# Nanobody mutations at the helical face of an IS200-like transposase

The binder covered a mostly helical surface, where nonpolar side chains lay among glutamates, lysines and arginines. The target was a transposase IS200-like domain-containing protein from a Spirochaetota bacterium, and the binder was a 117-residue nanobody. Nothing was measured: every structure and outcome here was computed.

Target sequence: MARKLRVQMPGLTYHITSRCIEWRKMLEEEYFKACFVEILRKAKEKYRFKLIAYCIMDNHIHLVVHTLEDGAPISRIVQYIKARFAEMYNKITGRTGPFWNERYKDSIIEFARDVFHYLLWLLWYLAYNPVRKNLCSDPTQYRYSSIRAYLDEKSDVGVSIDHHEYFMQLGDSFAQRVARFLRYDEAYRKRYSIAGWV

Starting binder: QVQLVESGGGLVQAGDSLRLSCAASGRISDIIFMGWFRQAPGKERERVASIIIRDGRTDYADSVKGRFTISRDNAKRTLYLQMNTLKPEDTAVYYCAAFDFDMDLYWGQGTQVTVSS

Modelled complex:
Amino acid sequence: MARKLRVQMPGLTYHITSRCIEWRKMLEEEYFKACFVEILRKAKEKYRFKLIAYCIMDNHIHLVVHTLEDGAPISRIVQYIKARFAEMYNKITGRTGPFWNERYKDSIIEFARDVFHYLLWLLWYLAYNPVRKNLCSDPTQYRYSSIRAYLDEKSDVGVSIDHHEYFMQLGDSFAQRVARFLRYDEAYRKRYSIAGWV
Amino acid sequence: QVQLVESGGGLVQAGDSLRLSCAASGRISDIIFMGWFRQAPGKERERVASIIIRDGRTDYADSVKGRFTISRDNAKRTLYLQMNTLKPEDTAVYYCAAFDFDMDLYWGQGTQVTVSS
Repeated sequence: MARKLRVQMPGLTYHITSRCIEWRKMLEEEYFKACFVEILRKAKEKYRFKLIAYCIMDNHIHLVVHTLEDGAPISRIVQYIKARFAEMYNKITGRTGPFWNERYKDSIIEFARDVFHYLLWLLWYLAYNPVRKNLCSDPTQYRYSSIRAYLDEKSDVGVSIDHHEYFMQLGDSFAQRVARFLRYDEAYRKRYSIAGWV
Repeated sequence: QVQLVESGGGLVQAGDSLRLSCAASGRISDIIFMGWFRQAPGKERERVASIIIRDGRTDYADSVKGRFTISRDNAKRTLYLQMNTLKPEDTAVYYCAAFDFDMDLYWGQGTQVTVSS
């Protein structure tokens, strides 16, 4: 099958998914998840882009990245992150094979039918990934995701998170934005029959 | 270059405690993590404990949780491993390691810990 060309334009928001080779749980140790976050932080120092969200699972990762007019293209940002992590993993473990499956997947949120709603849903979708995999019962308790940055302005998720403009449009104050953002949490849970917060 | 020098190893009885030290010197650039690894005879090197330098977040191998504590003193540029309730299976050469953002991995020369039953 011929490879699909990526759309790489400034000012777009990408939902990136990349998996470990053969869906192996090569990120299961929290140590490696923590190191991945440090590499995200360094990527933000090296390249100009907005990091909207992340979630690090045992066998794959999610990133939401907004590209800038004068910043690096999405492929360069993602390649830096993946290559640096793969090199670190292999040096520490003595492994020599590929860490990642061959290509990351991308979706551009600006191509969605209802972009505002889709972005806010996507943030909760990422946050609930660990809950769906039984890594936690409360998405705000998962150490290796960024959802807390949207709920607590003093949170530390290991790297600065750039709130998307659609989150900013939810209100004039952080408290108002959080209150309205939590309506999307409730809607997400109802749509997917997620219980257990009671 | 970064040099790492371990000390504090020795021969002890089961149930004893030891504290390992790792003195860091040379070019200490942007370090991602530091940690302790160990290698018993005929076995592969395994991670024992690690610390993320930026925020102090620690992680431990299951075999040492609750017994070992990693810590550091930035002023002295020293990493520590406090090993309590030692068991014969903890017998190994213990190595200090550091990994930087240039993707360089540094090892110390190792210190022997022997726990007799």

Numbering ran sequentially along each chain, without an antibody scheme. All mutations were in the binder, and each mutant was built on and compared with the baseline, the best design so far.

## D30→H, S50→R, F101→R, D102→N

Predicted binding was greatly reduced, and no reliable pose emerged. In the starting binder, CDR1 residue D30 had formed a salt bridge with target K42, while F101 in CDR3 lay against target E38 and K42. S50 and D102 had only grazed the target. Removing an acid and adding arginine near that lysine may have been unfavorable, though no mutation was isolated.

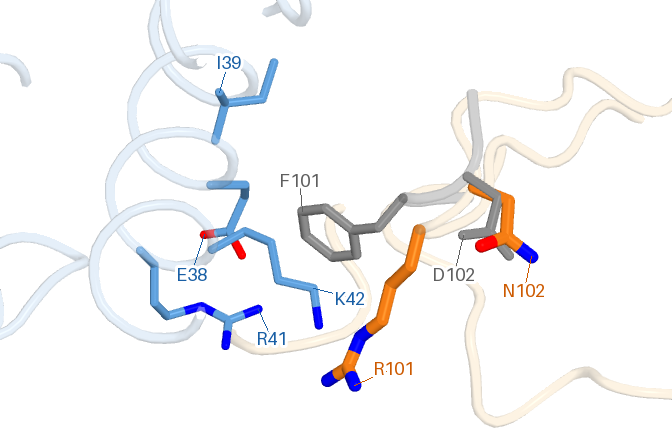
F101→R and D102→N overlaid on the baseline pose near target E38, R41 and K42, with old side chains gray, new ones orange and target residues blue. Dashes in these pictures mark polar contacts in a single prediction; the text goes by what most predictions agree on, which may be fewer bonds.

## S50→W, R54→E, F99→Y, F101→N

This mutant ranked far lower and could not be placed with confidence. Binder R54, in CDR2, had paired with target E38 and hydrogen-bonded to the backbone of target G158, so glutamate there would bring two acids together. Binder F99 had rested on target M88 and K91. Charge reversal was a plausible cause, but so were the lost ring at 101 and the added bulk at 50.

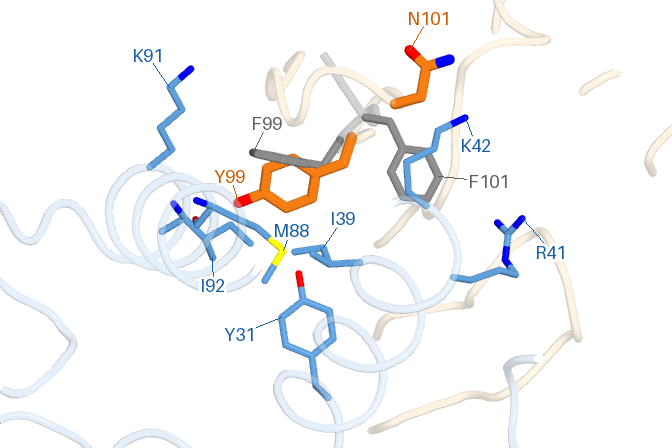
F99→Y and F101→N overlaid on the baseline pose near target K42, M88, K91 and I92.

## F33→P, I52→V

By the model, the pair was much less likely to bind, and its pose was uncertain. Binder F33 had covered target C35 and I92, and binder I52 had met target A34 and E38. Both replacements reduced nonpolar surface, and proline may also have distorted CDR1.

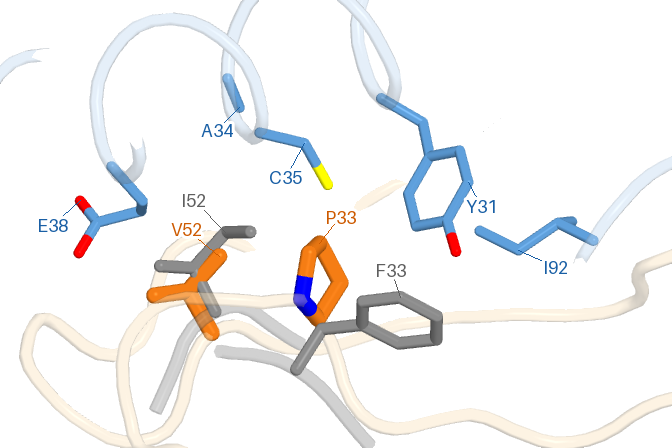
F33→P and I52→V overlaid on the baseline pose beside target A34, C35, E38 and I92.

## I32→W, D59→F

Predicted binding improved, and this mutant became the baseline. Binder residue 32 exchanged its contact with target E38 for one with nonpolar I39, a natural partner for tryptophan. At binder position 59, phenylalanine removed an acid near target E30 and lay across E30, Y31 and A34. Either change could have outweighed the losses elsewhere, which included the salt bridge from binder D30.

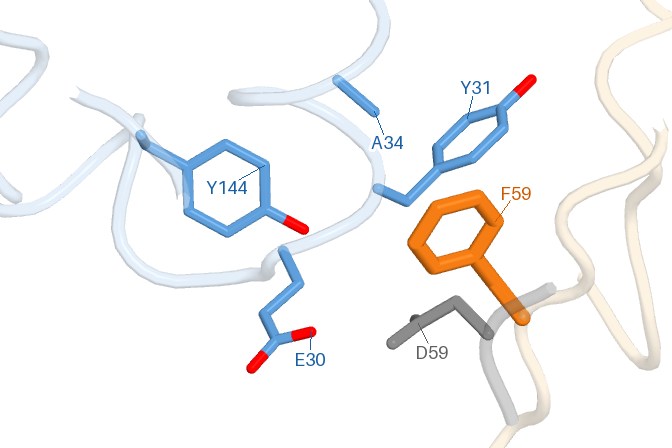
D59→F beside target E30, Y31 and A34.

## W32→F, F33→I, F99→L

The mutant was far superior by the score and replaced the baseline. Where binder W32 had reached only target I39, F32 nestled among C35, E38, I39 and M88. Binder I33 kept target C35 and regained I92, while binder L99 kept target M88 but released K91. Three smaller, still hydrophobic side chains probably fitted the helices more closely, although their contributions were not separated.

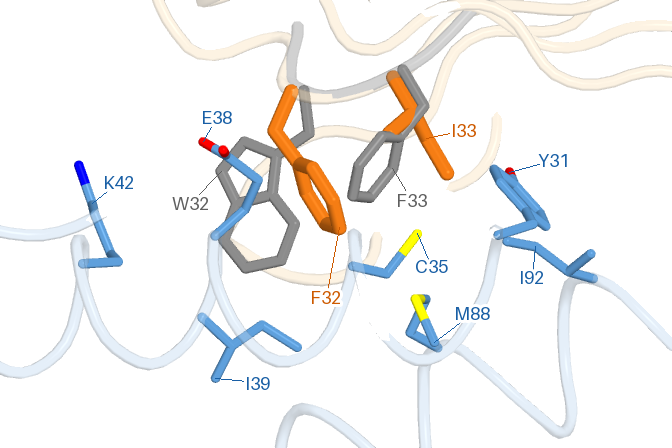
W32→F and F33→I among target C35, E38, I39, M88 and I92.

## S50→L, R57→N, L99→Y, L105→K

These mutations ranked far lower. Binder L50 added contact with target I92, but N57 gave up arginine's salt bridge with target E38 and touched A34 instead. Binder Y99 shifted from target M88 to I92, and binder K105 lost leucine's contact with target K91. Binder I33 also left target C35 and I92, suggesting that the larger side chains had disturbed the hydrophobic fit.

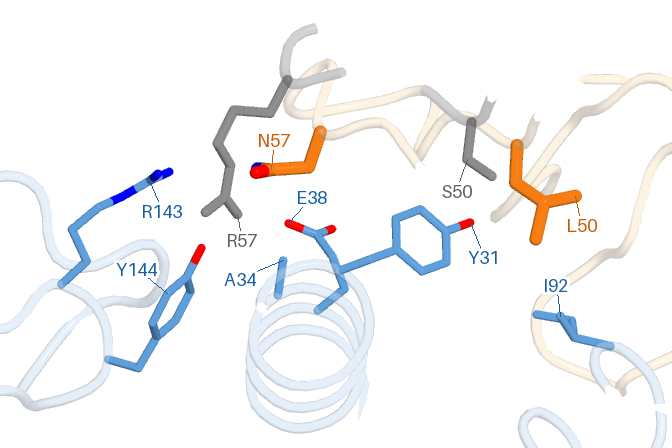
R57→N and S50→L near target Y31, A34, E38 and I92.

## F32→L, R57→V, F59→D

Predicted binding was essentially unchanged, so the baseline stayed. Binder L32 retained only target E38 among phenylalanine's partners. Binder V57 traded the salt bridge for packing against target Y31 and A34, and binder D59 approached acidic target E29. Gains elsewhere, including a hydrogen bond from binder S50 to target Y31, may have compensated. The R57 salt bridge appeared dispensable here.

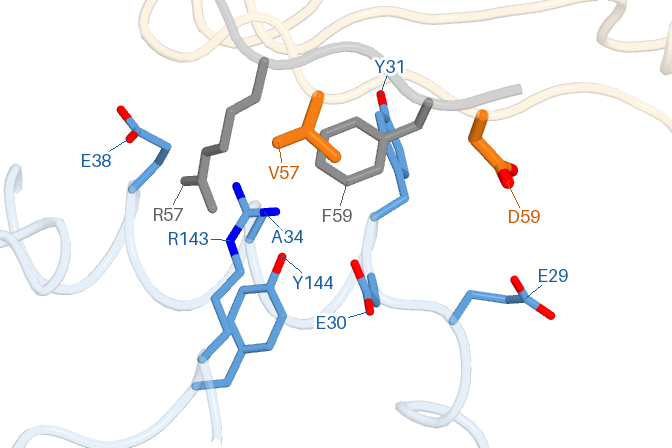
R57→V and F59→D near target E29, Y31, A34 and E38.

## F32→I, S50→K

This mutant was far inferior by the score, with no dependable pose. Isoleucine removed the ring seated among target C35, E38, I39 and M88, while lysine put a long, charged side chain beside target Y31. Since the starting binder had held a pose with I32, and L32 had been tolerated, S50→K was the stronger suspect.

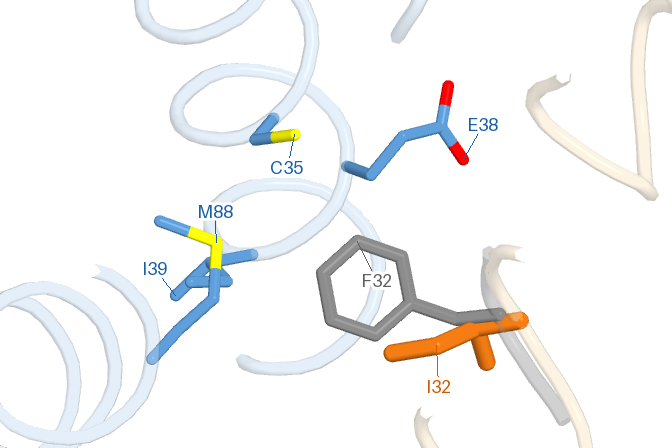
F32→I overlaid on the baseline pose among target C35, E38, I39 and M88.

## F59→E, L99→V

The model made binding much less likely. Binder E59 still touched target Y31 but sat near the like charge of E29. Binder V99 made no lasting contact, whereas leucine had reached target M88. Aspartate at 59 had been tolerated in similar surroundings, which pointed toward valine being too short, without excluding a cost from glutamate.

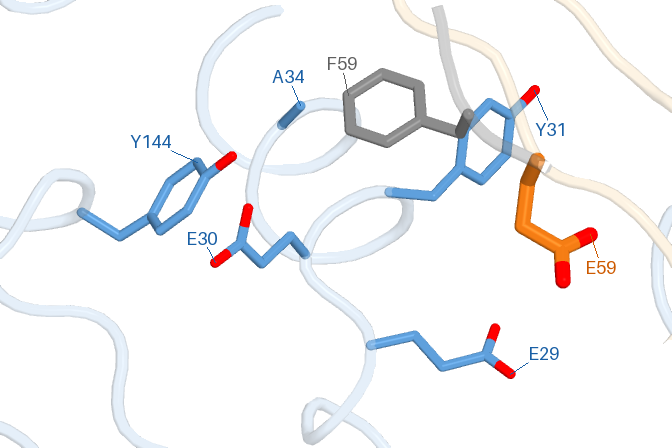
F59→E near target E29, E30 and Y31.

## D30→A, R57→M, F59→W, F101→Q

Predicted binding was reduced despite new hydrogen bonds, from binder W59 to target E29 and from binder Q101 to target K42. Binder A30 could not keep the salt bridge to K42, which the baseline had regained. Binder M57 exchanged its own salt bridge for contact with target Y31 and A34. The hydrogen bonds apparently did not repay the combined losses.

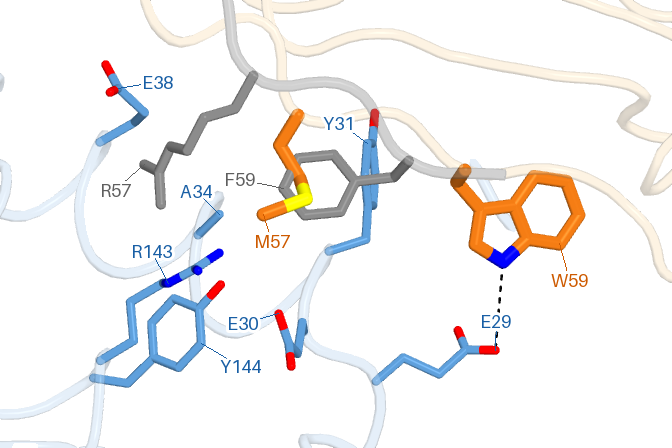
R57→M and F59→W near target E29, Y31, A34 and E38.

## D30→A, F32→Y, R54→Q, L105→F

The mutant ranked far lower, and its placement was unresolved. It removed the partners of two target charges, binder D30 for K42 and binder R54 for E38. Tyrosine also introduced a hydroxyl into the largely nonpolar site of binder F32, and phenylalanine enlarged the residue beside target K91. Any of these could have contributed.

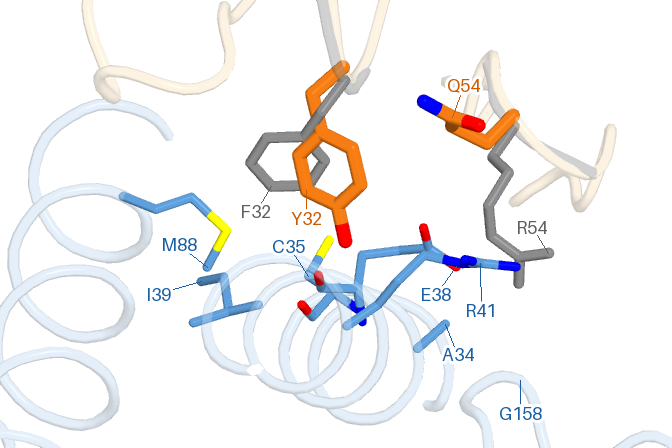
F32→Y and R54→Q overlaid on the baseline pose near target C35, E38, I39 and R41.

## I52→M, R54→Y, F101→E, M103→W

Predicted binding fell sharply, leaving no trustworthy pose. Binder M103 had fitted among target I39, R84, E87 and M88, with its backbone hydrogen-bonded to K91. Rigid tryptophan might not fit where flexible methionine did. The mutant also lacked R54's charge and F101's ring and altered the residue against target A34, so the cause remained open.

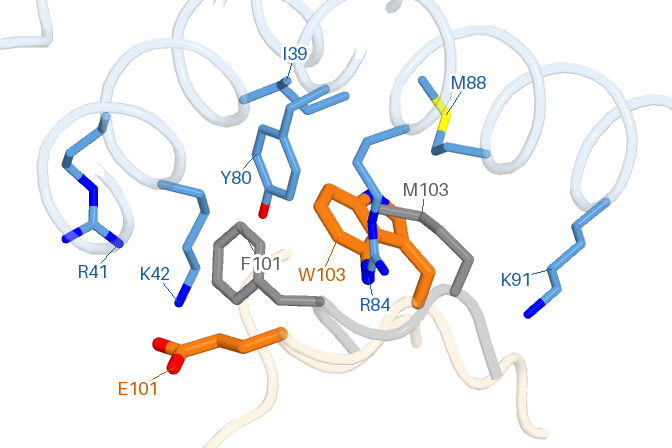
M103→W and F101→E near target I39, K42, R84 and M88.

## S29→D, F59→D

The mutant ranked about level with the baseline, which was retained. Binder residue 29 made no stable contact in either form. Binder D59 kept target Y31, lost E30 and A34, and approached E29, while binder S50 again hydrogen-bonded to Y31. The ring at 59 therefore seemed unnecessary in this background.

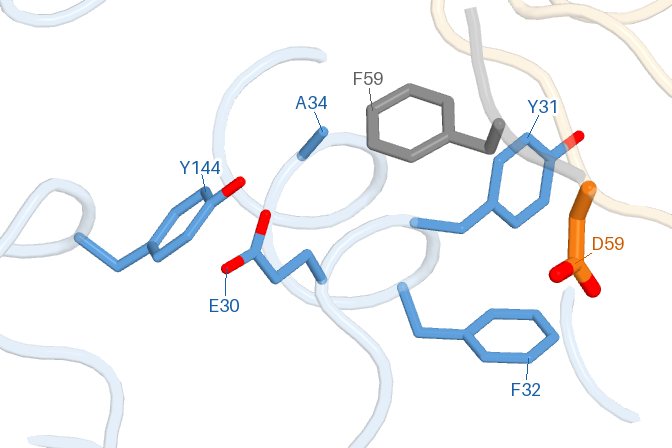
F59→D beside target E30, Y31 and A34.

## R54→A, M103→H

By the score, this pair was greatly inferior, and no convincing pose was found. Alanine could not replace binder R54's salt bridge to target E38 or its packing along R41. Histidine put a shorter, polar ring into methionine's site by target I39 and M88. One or both original residues probably anchored the binder.

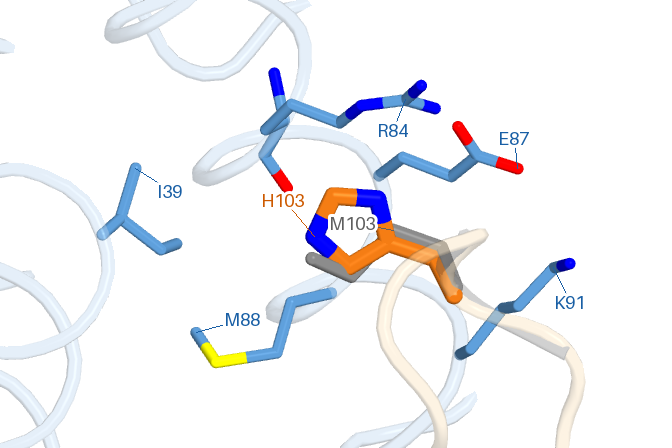
M103→H overlaid on the baseline pose among target I39, R84, E87, M88 and K91.

## D55→T, F59→D, D104→R, L105→M

The mutant ranked higher and became the baseline. In CDR2, threonine removed an acid close to target E38 and only brushed that residue. Binder D59 sat by target E29 and Y31 as before. In CDR3, R104 grazed target K91 just as aspartate had, and M105 loosened leucine's contact with K91 while lightly touching I92. With F59→D previously near neutral, relief of repulsion at 55 was a reasonable but unisolated explanation.

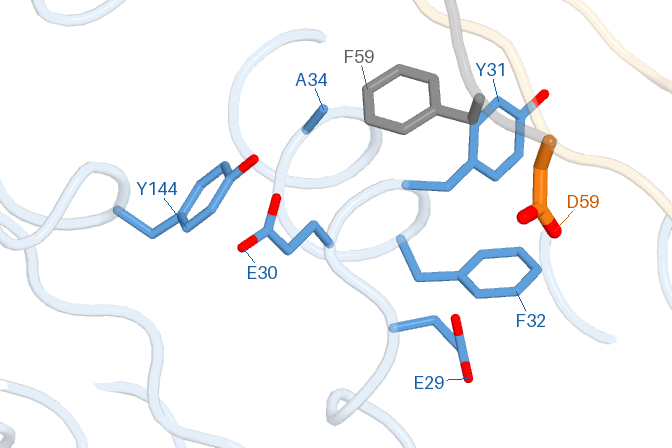
F59→D near target E29, E30, Y31 and A34.

## D30→Q, F32→L, I33→G, M105→E

Predicted binding was strongly reduced. Binder Q30 lost the salt bridge to target K42, L32 only skimmed target C35, I39 and M88, and G33 had no side chain to cover target M88 and I92. Binder E105 settled against target K91 without rescuing the mutant. Because L32 had been tolerated earlier, the loss probably involved glycine or the cumulative thinning of CDR1 contacts.

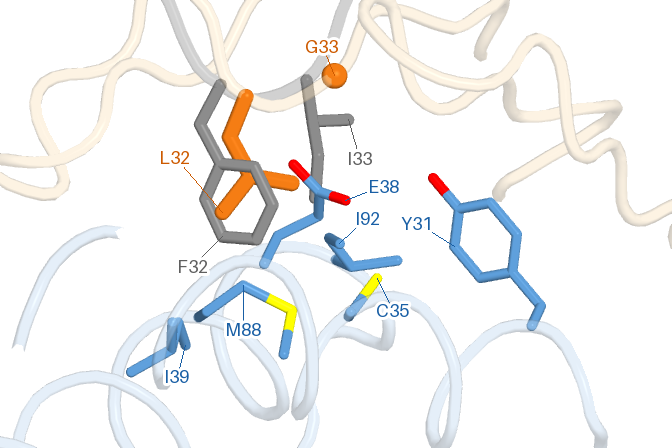
F32→L and I33→G near target C35, I39, M88 and I92.

## The final design

The best design was the D55→T, F59→D, D104→R, L105→M mutant. It ranked far above the start and had a confidently modelled interface. Its net mutations were I32→F, F33→I, D55→T, F99→L, D104→R and L105→M, with position 59 back at aspartate.

Final binder: QVQLVESGGGLVQAGDSLRLSCAASGRISDIFIMGWFRQAPGKERERVASIIIRTGRTDYADSVKGRFTISRDNAKRTLYLQMNTLKPEDTAVYYCAALDFDMRMYWGQGTQVTVSS

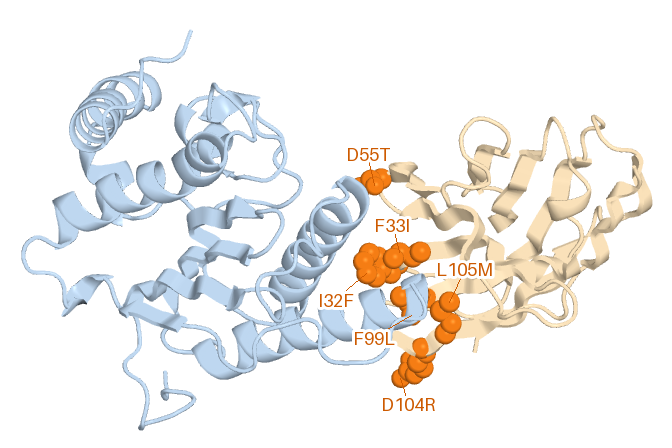
The final complex, with the target pale blue, the binder pale orange and side chains differing from the start as orange spheres.

## What the target wants from a binder

The predictions favored medium-sized hydrophobic side chains over target C35, I39, M88 and I92, supplied by binder F32, I33 and L99. Binder I52 covered target Y31 and A34, while F101 and M103 extended the packing toward target K42 and R84.

Around this core, they favored complementary charges: binder R54 with target E38, and binder D30 with target K42. The final model also paired binder R57 with target E30 and binder D102 with target R84. A small serine at binder position 50 suited target Y31, and neutral threonine at 55 avoided repulsion from target E38. Binder positions 29, 57 and 59 tolerated some change.

The predictions disfavored enlarging S50, replacing R54, F101 or M103, placing glycine or proline at 33, and putting valine or tyrosine at 99. Every mutant carried several mutations, so these preferences remained inferences from combinations.